# Substitutions in a minibinder against a bacterial LysR family regulator

The target is a bacterial LysR family transcriptional regulator, possibly a single domain of it.

Target sequence: GTNDEIADGFACAKCIVYIVFMRHVNLNGIDLNLIPPLEALLRRRNVTRAALDVGMSQPAMSRALARLRATLEDPLL

Starting minibinder: SPLFSREALQLLFFKAAMQLVANPPKSEEEREKSDRLFRIAVRQLQGDARDEFEAYAKENYPESLAERAMAYYDFYLENQ

Predicted starting complex, target first:
Amino acid sequence: GTNDEIADGFACAKCIVYIVFMRHVNLNGIDLNLIPPLEALLRRRNVTRAALDVGMSQPAMSRALARLRATLEDPLL
Amino acid sequence: SPLFSREALQLLFFKAAMQLVANPPKSEEEREKSDRLFRIAVRQLQGDARDEFEAYAKENYPESLAERAMAYYDFYLENQ
């Protein structure tokens, strides 16, 4: 569709640099596997209960929460 | 007491949304997670954050990418 055309259709060098930069950053950017944990954390507001909801151990959920918080501190994202 | 302040959650959504718009999901699994992210964001932030998202997107990204991001956000607002 048209979404790919907009991303690919940029002609100016500045826009191309932004697109290339965002692709490079996205190789190390938001991990989509963090989305189910995020949803459970927001719903339960409790790490232990959120972990049970998605079938994760509490330590694994705690690490997911830490990674979500690290995303907030990453200036390239 | 929330695990994220409203401001932190807003920034998390803004960052994630722009990355997904800039680098669209390429598999069904990724599309499902992208959809979940936008639904979560809209549920938590509603229309009140719309102007702030637009300002963030236009301040930090090319205008056409920001416009695409706003189209996605508005779609999810309308289809909650």

Every structure here is a computed model, and every binding outcome is a prediction drawn from such models rather than a measurement.

## Contacts along helices 1 and 2

The first design is Q19F+K33S. Binder Q19, in helix 1, lies against target G29 and L77 and hydrogen-bonds to the backbone of I30. Binder K33, in helix 2, touches target L32 and I35 and hydrogen-bonds to N33. When both substitutions enter the starting design, our first incumbent, predicted binding declines sharply. No reliable pose emerges. Lost hydrogen bonds are a plausible cause, but neither substitution can be blamed alone.

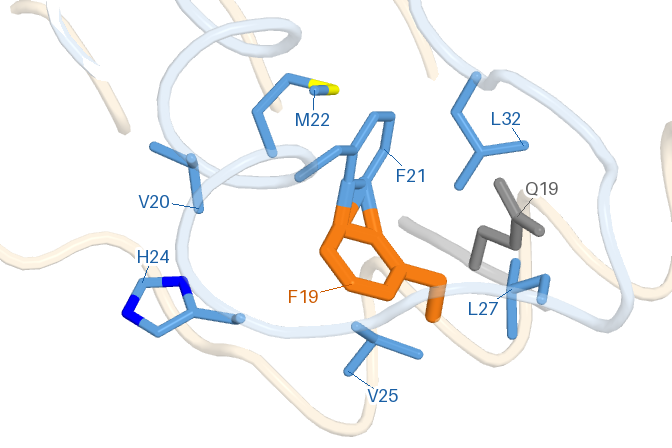
Q19F near target F21, V25 and L32, with the old side chain gray, the new one orange and target residues blue. Each close-up shows one of several predicted models, with close polar atoms joined by dashes; the text goes by what most predictions agree on, which may be fewer bonds.

I40Q alters a helix 2 residue that rests on target E39. Once it is introduced, the modeled interaction weakens greatly. The binder's placement becomes uncertain, suggesting that this spot prefers a nonpolar side chain despite the charged neighbor.

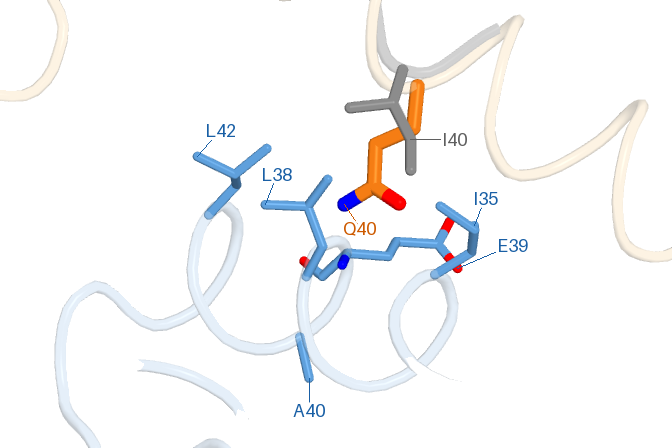
I40Q laid onto the earlier pose, near target I35, L38 and E39.

Binder K15 touches target L77 and hydrogen-bonds to the backbone of T71, L72, D74 and L77. The binder is changed by K15A, and what follows for predicted binding is severe impairment. The model finds no convincing complex. Lysine can cap exposed carbonyls at the end of a target helix, which alanine cannot do.

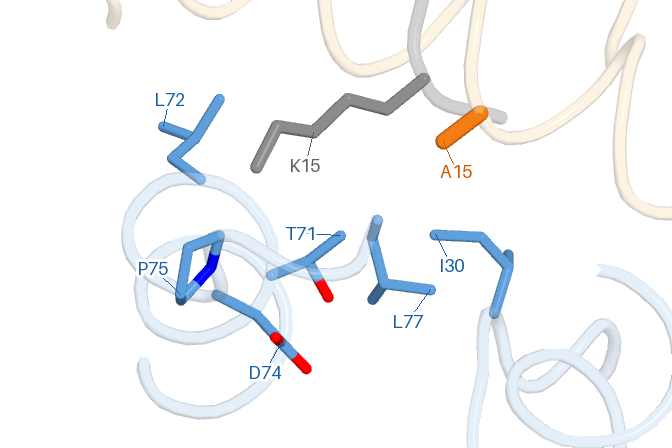
K15A laid onto the earlier pose, near target T71, L72, D74 and L77.

## Position 12 and the N-terminal loop

L12F changes a helix 1 residue that sits against target L38, T71 and L72. Introducing it greatly increases predicted affinity, and this design becomes the incumbent. The ring keeps those partners and adds target I30 and I35, probably filling a hydrophobic hollow more completely. The pose shifts: binder A8 and L9 gain target L72 and L9 also gains L38, while binder L3 loses R45 and its backbone hydrogen bond to R69, and binder F4 leaves L65.

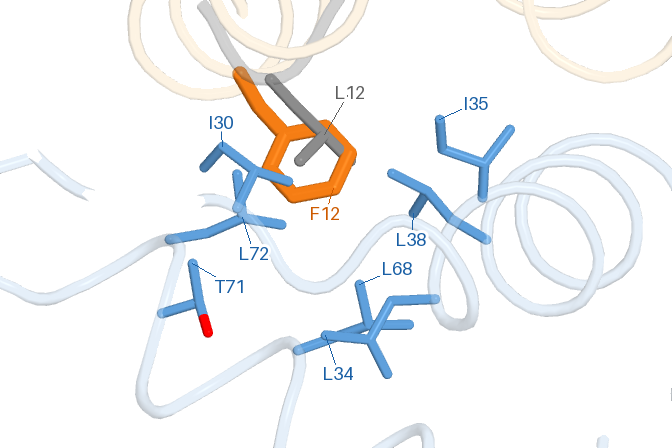
L12F with the old binder laid onto the new pose, among target I30, I35, L38, T71 and L72.

F4K+F12W changes that ring together with binder F4, a loop residue lying on target L38, L68, R69 and L72. Next to the incumbent, this variant is predicted to bind far worse. It has no dependable pose. Lysine brings charge to a leucine-rich patch and tryptophan may overfill the hollow, so either could be responsible.

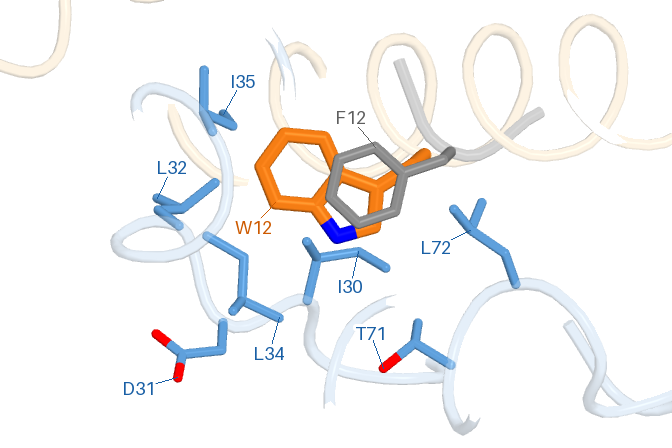
F12W laid onto the earlier pose, near target I30, I35, T71 and L72.

## The loop at position 61 and the flanking helices

Y61T shortens a binder loop residue that touches target V25. It is expected to weaken binding greatly. The complex cannot be placed with confidence, perhaps because threonine lacks the reach and flat surface of tyrosine.

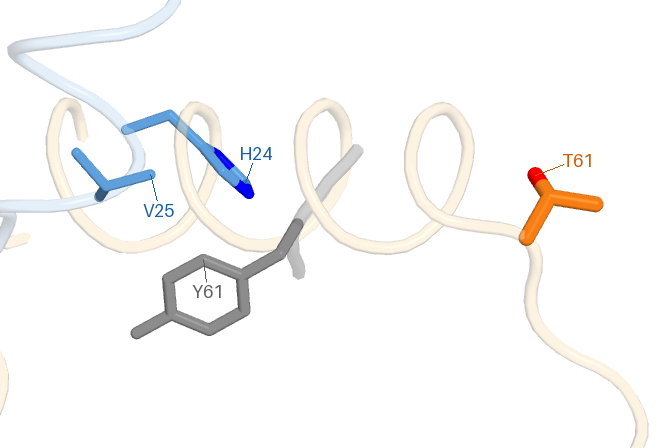
Y61T laid onto the earlier pose, beside target H24 and V25.

A41V+L77A alters binder residues in helices 2 and 4, neither in steady contact with the target. When the pair is introduced into the incumbent, predicted binding improves, and both substitutions are carried forward. Binder V41 grazes target I35, binder A77 remains off the interface, and binder L3 regains target R45. These small changes hardly explain the gain, and neither substitution is tested alone.

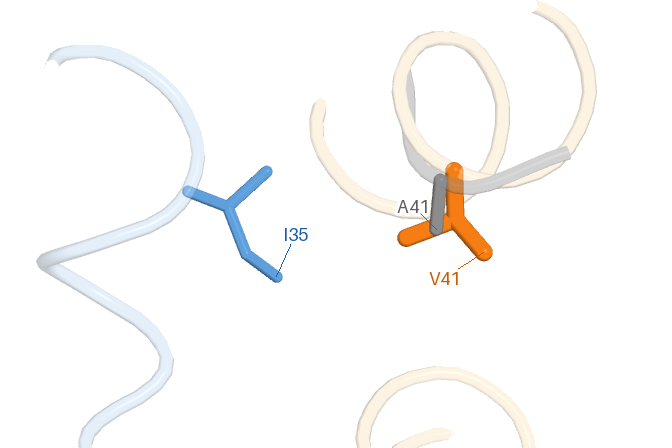
A41V beside target I35.

In L9F+L11F, the old binder L9 contacts target L38, L42 and L72, and binder L11 contacts target L77. Once the pair is introduced, the computed interaction weakens greatly. The pose moves, with F9 on target L42, L72 and L76, and F11 on Y18 and F21. Binder L3 loses target L41 and R45, and F4 loses L38. The added bulk may pry the N-terminal loop from its seat.

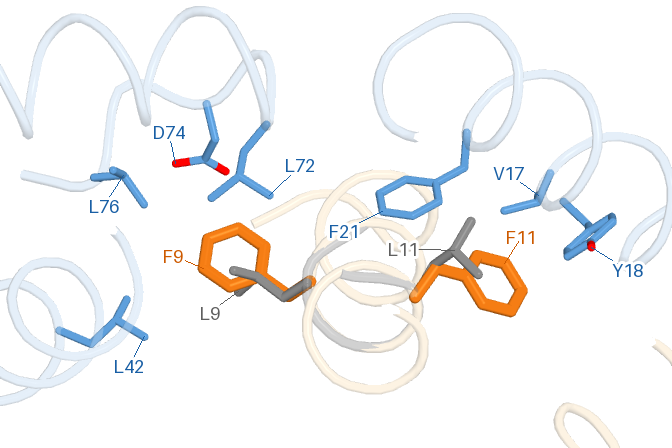
L9F+L11F with the old binder laid onto the new pose, near target Y18, F21, L42, L72 and L76.

Binder L37 rests on target I35 and P36, across the interface from L9 and its leucine partners. The binder is changed by L9I+L37Y, with essentially no net effect on predicted binding, so the incumbent stays. I9 keeps only target L42, whereas Y37 adds L32 and N33, hydrogen-bonding to the latter. Binder F4 and F12 gain target L65 and L34 respectively, and L3 loses R45. Gains and losses may cancel, or may each matter little.

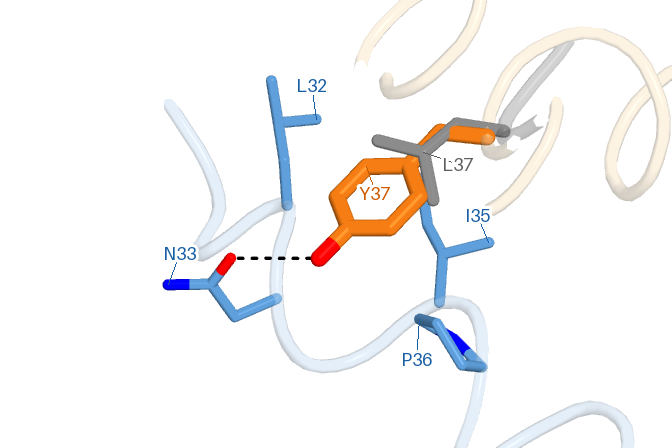
L37Y beside target L32, N33, I35 and P36.

## The hydrophobic hollow and the H24–V25 patch

F12L restores leucine where the binder's ring now touches target I30, I35, L38, L68, T71 and L72. Introducing it greatly decreases predicted affinity. The pose shifts, and leucine retains only I30 and L72. The phenylalanine thus appears to matter just as much with A41V+L77A present.

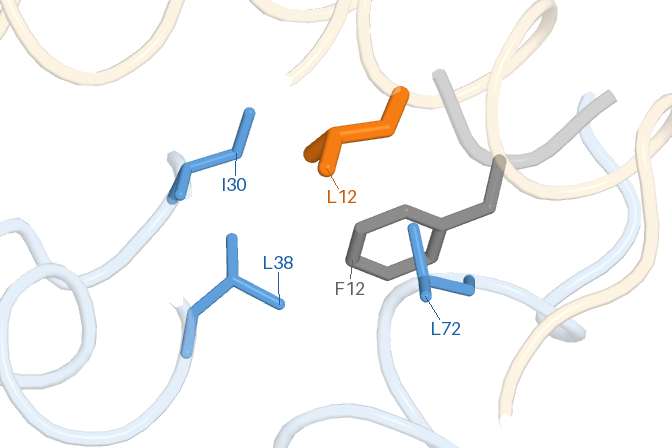
F12L with the old binder laid onto the new pose, near target I30, L38 and L72.

Y61W enlarges the binder tyrosine, which now lies on target H24 and V25. Next to the incumbent, the variant is predicted to bind much worse. No trustworthy pose is found. Aromatic character alone seems insufficient, and the larger indole may fit poorly here.

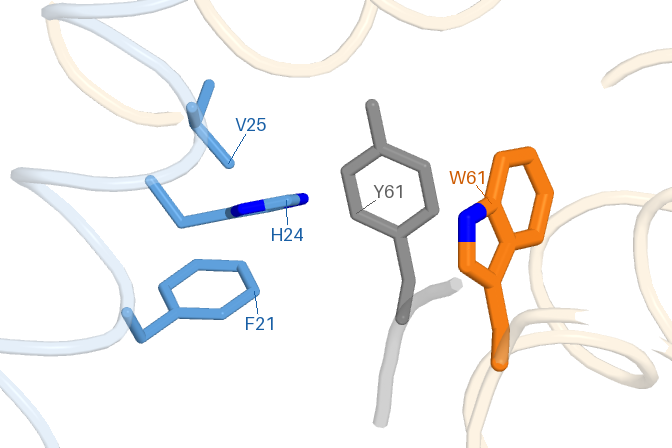
Y61W laid onto the earlier pose, near target F21, H24 and V25.

F12Q puts an amide in place of the ring nestled between target I30, I35, L38, L68, T71 and L72. It is expected to weaken binding drastically. The model settles on no clear arrangement, probably because glutamine both underfills the hollow and brings polar atoms into greasy surroundings.

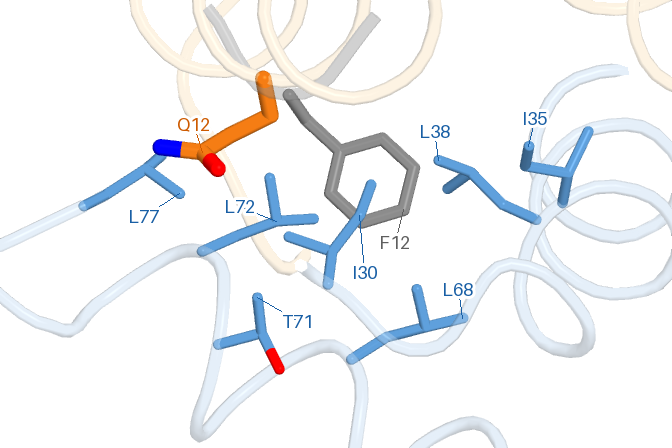
F12Q laid onto the earlier pose, among target I30, I35, L38, L68 and L72.

Y61N swaps the ring on target H24 and V25 for a short amide. When it is introduced into the incumbent, predicted binding declines. N61 makes no lasting target contact, and in the shifted pose binder Q19 trades target G29 for L27 and N28. With threonine and tryptophan also losing, tyrosine's particular size and shape seem to suit this patch.

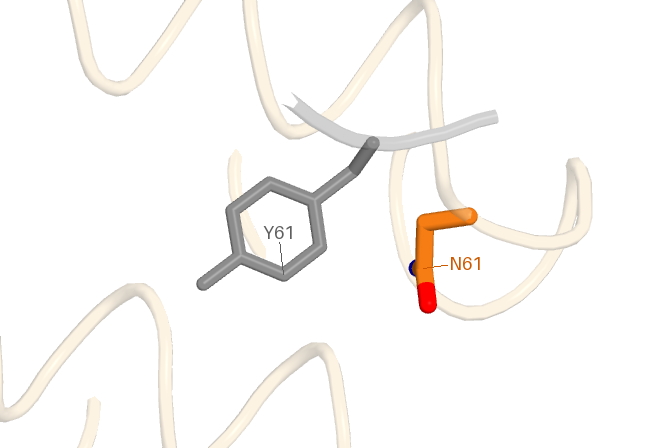
Y61N with the old binder laid onto the new pose, and no target residue near enough to draw.

## Helix 2 and the length of helix 1

A22Y+K33L changes binder A22, which touches target F21, and binder K33, which hydrogen-bonds to target N33. Once the pair is introduced, the modeled interaction weakens greatly. No credible pose remains. Tyrosine may crowd F21, and leucine cannot make the hydrogen bond. Both designs that replace K33 fare badly, but each carries another substitution.

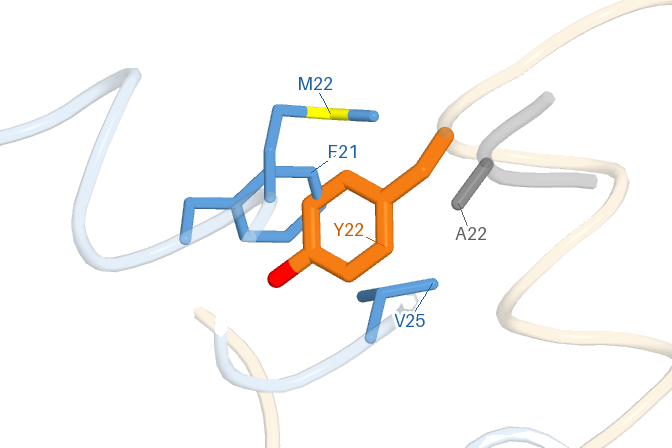
A22Y laid onto the earlier pose, near target F21, M22 and V25.

Now the binder is changed by L37Y alone, at the leucine on target I35 and P36. What follows for predicted binding is no appreciable change, and the substitution is not kept. Tyrosine again adds target L32 and a hydrogen bond to N33, while binder L3 loses R45. Extra contacts need not help, since an exposed hydrogen bond may merely replace one with water. The comparison also suggests that L9I costs little alongside Y37.

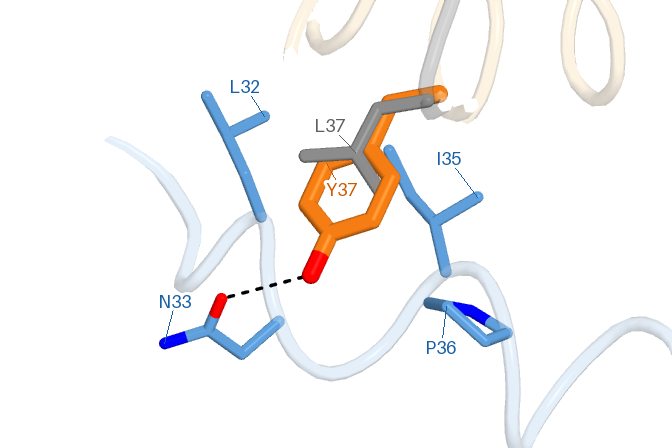
L37Y near target L32, N33, I35 and P36.

In I40Y+P62I, the old binder I40 covers target I35, P36 and E39, while binder P62 only brushes target F21. Introducing the pair decreases predicted affinity. Y40 loses P36, and I62 has no stable target contact. Binder Q19 trades target L32 for I30 among other rearrangements. A poorer fit at 40 or a looser loop without proline could account for the decline.

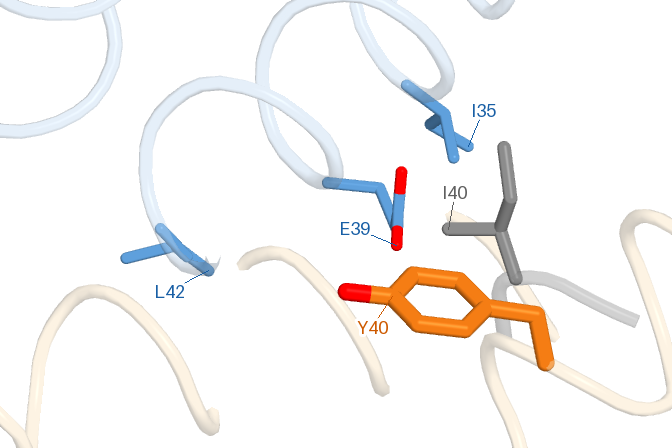
I40Y with the old binder laid onto the new pose, near target I35, E39 and L42.

F13W enlarges a helix 1 ring lying on target L38 and L42. Next to the incumbent, the variant is predicted to bind about equally well and is not adopted. W13 trades target L42 for I35, which binder F12 gives up. The larger ring seems to redistribute packing without adding to it.

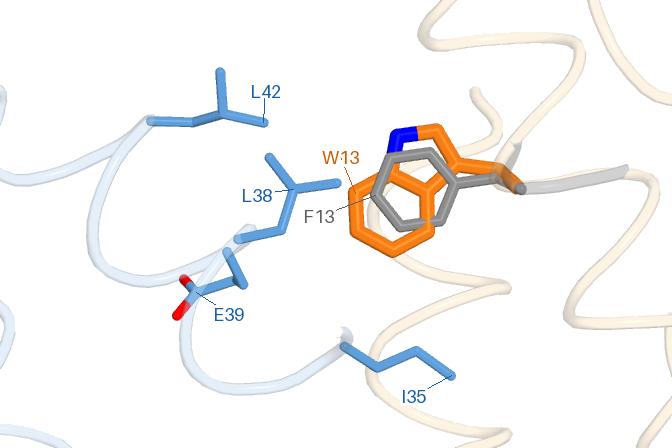
F13W near target I35, L38, E39 and L42.

R6K alters a helix 1 residue with no persistent target contact. It is expected to leave binding much as it is, so the incumbent stands. Lysine keeps the charge and also stays off the target. Binder L3 loses target R45, a contact that evidently can go without much predicted cost.

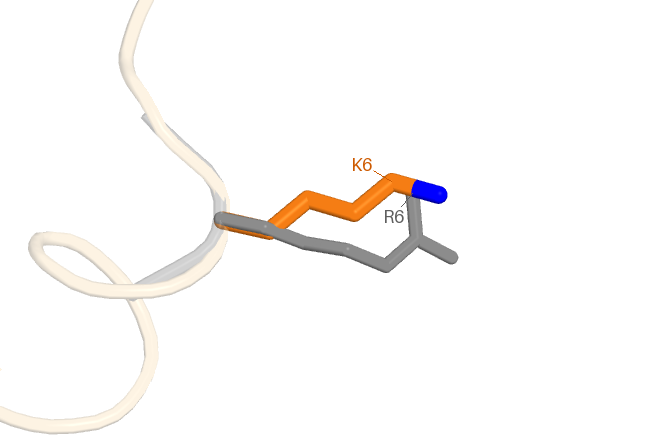
R6K, with no target residue near enough to draw.

Q19L+L20A changes binder Q19, which touches target G29 and L32 and hydrogen-bonds to the I30 backbone, and binder L20, which lies on L32. When the pair is introduced into the incumbent, predicted binding declines steeply. L19 touches I30 without the hydrogen bond, A20 scarcely reaches L32, and binder L37 and I40 both lose target P36. The grip on this stretch of the target probably loosens, though each substitution's share is unknown.

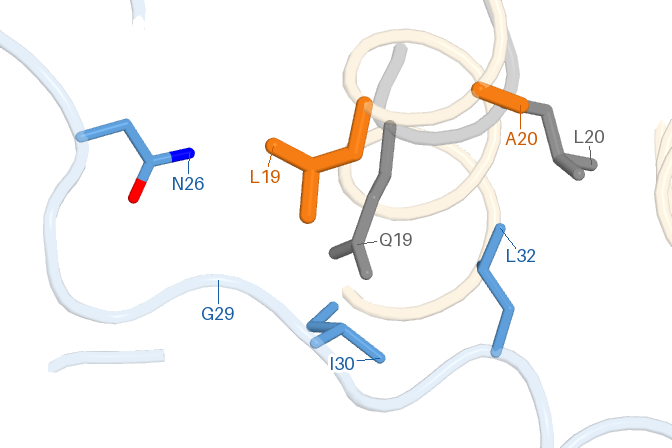
Q19L+L20A with the old binder laid onto the new pose, near target G29, I30 and L32.

## What the target wants from a binder

The best design is L12F+A41V+L77A, which has a confidently modeled interface and is predicted to bind far better than the start.

Final sequence: SPLFSREALQLFFFKAAMQLVANPPKSEEEREKSDRLFRIVVRQLQGDARDEFEAYAKENYPESLAERAMAYYDFYAENQ

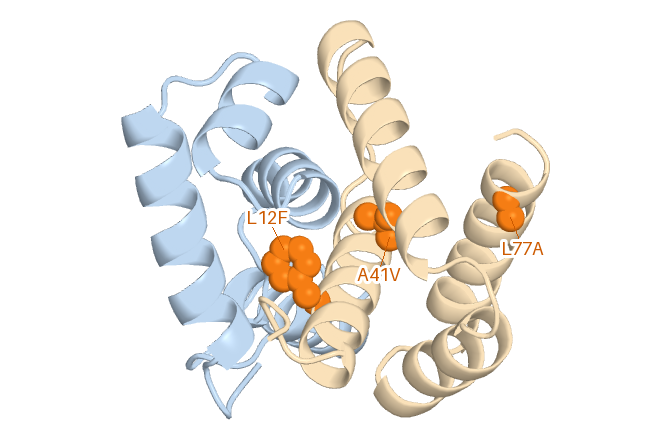
The final complex, with the target pale blue, the binder pale orange and side chains that differ from the start as orange spheres.

The predictions favor phenylalanine at binder position 12, filling the hollow formed by target I30, I35, L38, L68, T71 and L72. Binder L3, F4, L9 and F13 extend this nonpolar surface, and L37 and I40 cover target I35 and P36. Tyrosine is preferred at binder position 61, against target H24 and V25. V41 and A77 are favored as a pair, for unclear reasons.

The predictions also favor keeping binder K15 by target L77, although its backbone hydrogen bonds from the starting pose are absent in the final model. Binder Q19 and K33, which hydrogen-bond to the target's I30 backbone and to N33, look worth keeping too, but that evidence comes only from paired substitutions.

The changes to avoid are a smaller or polar residue at 12, glutamine at 40, alanine at 15, and threonine, asparagine or tryptophan at 61. Added bulk is no general remedy: it is roughly neutral at 13 and 37, and enlarging 9 and 11 together is predicted to weaken binding greatly.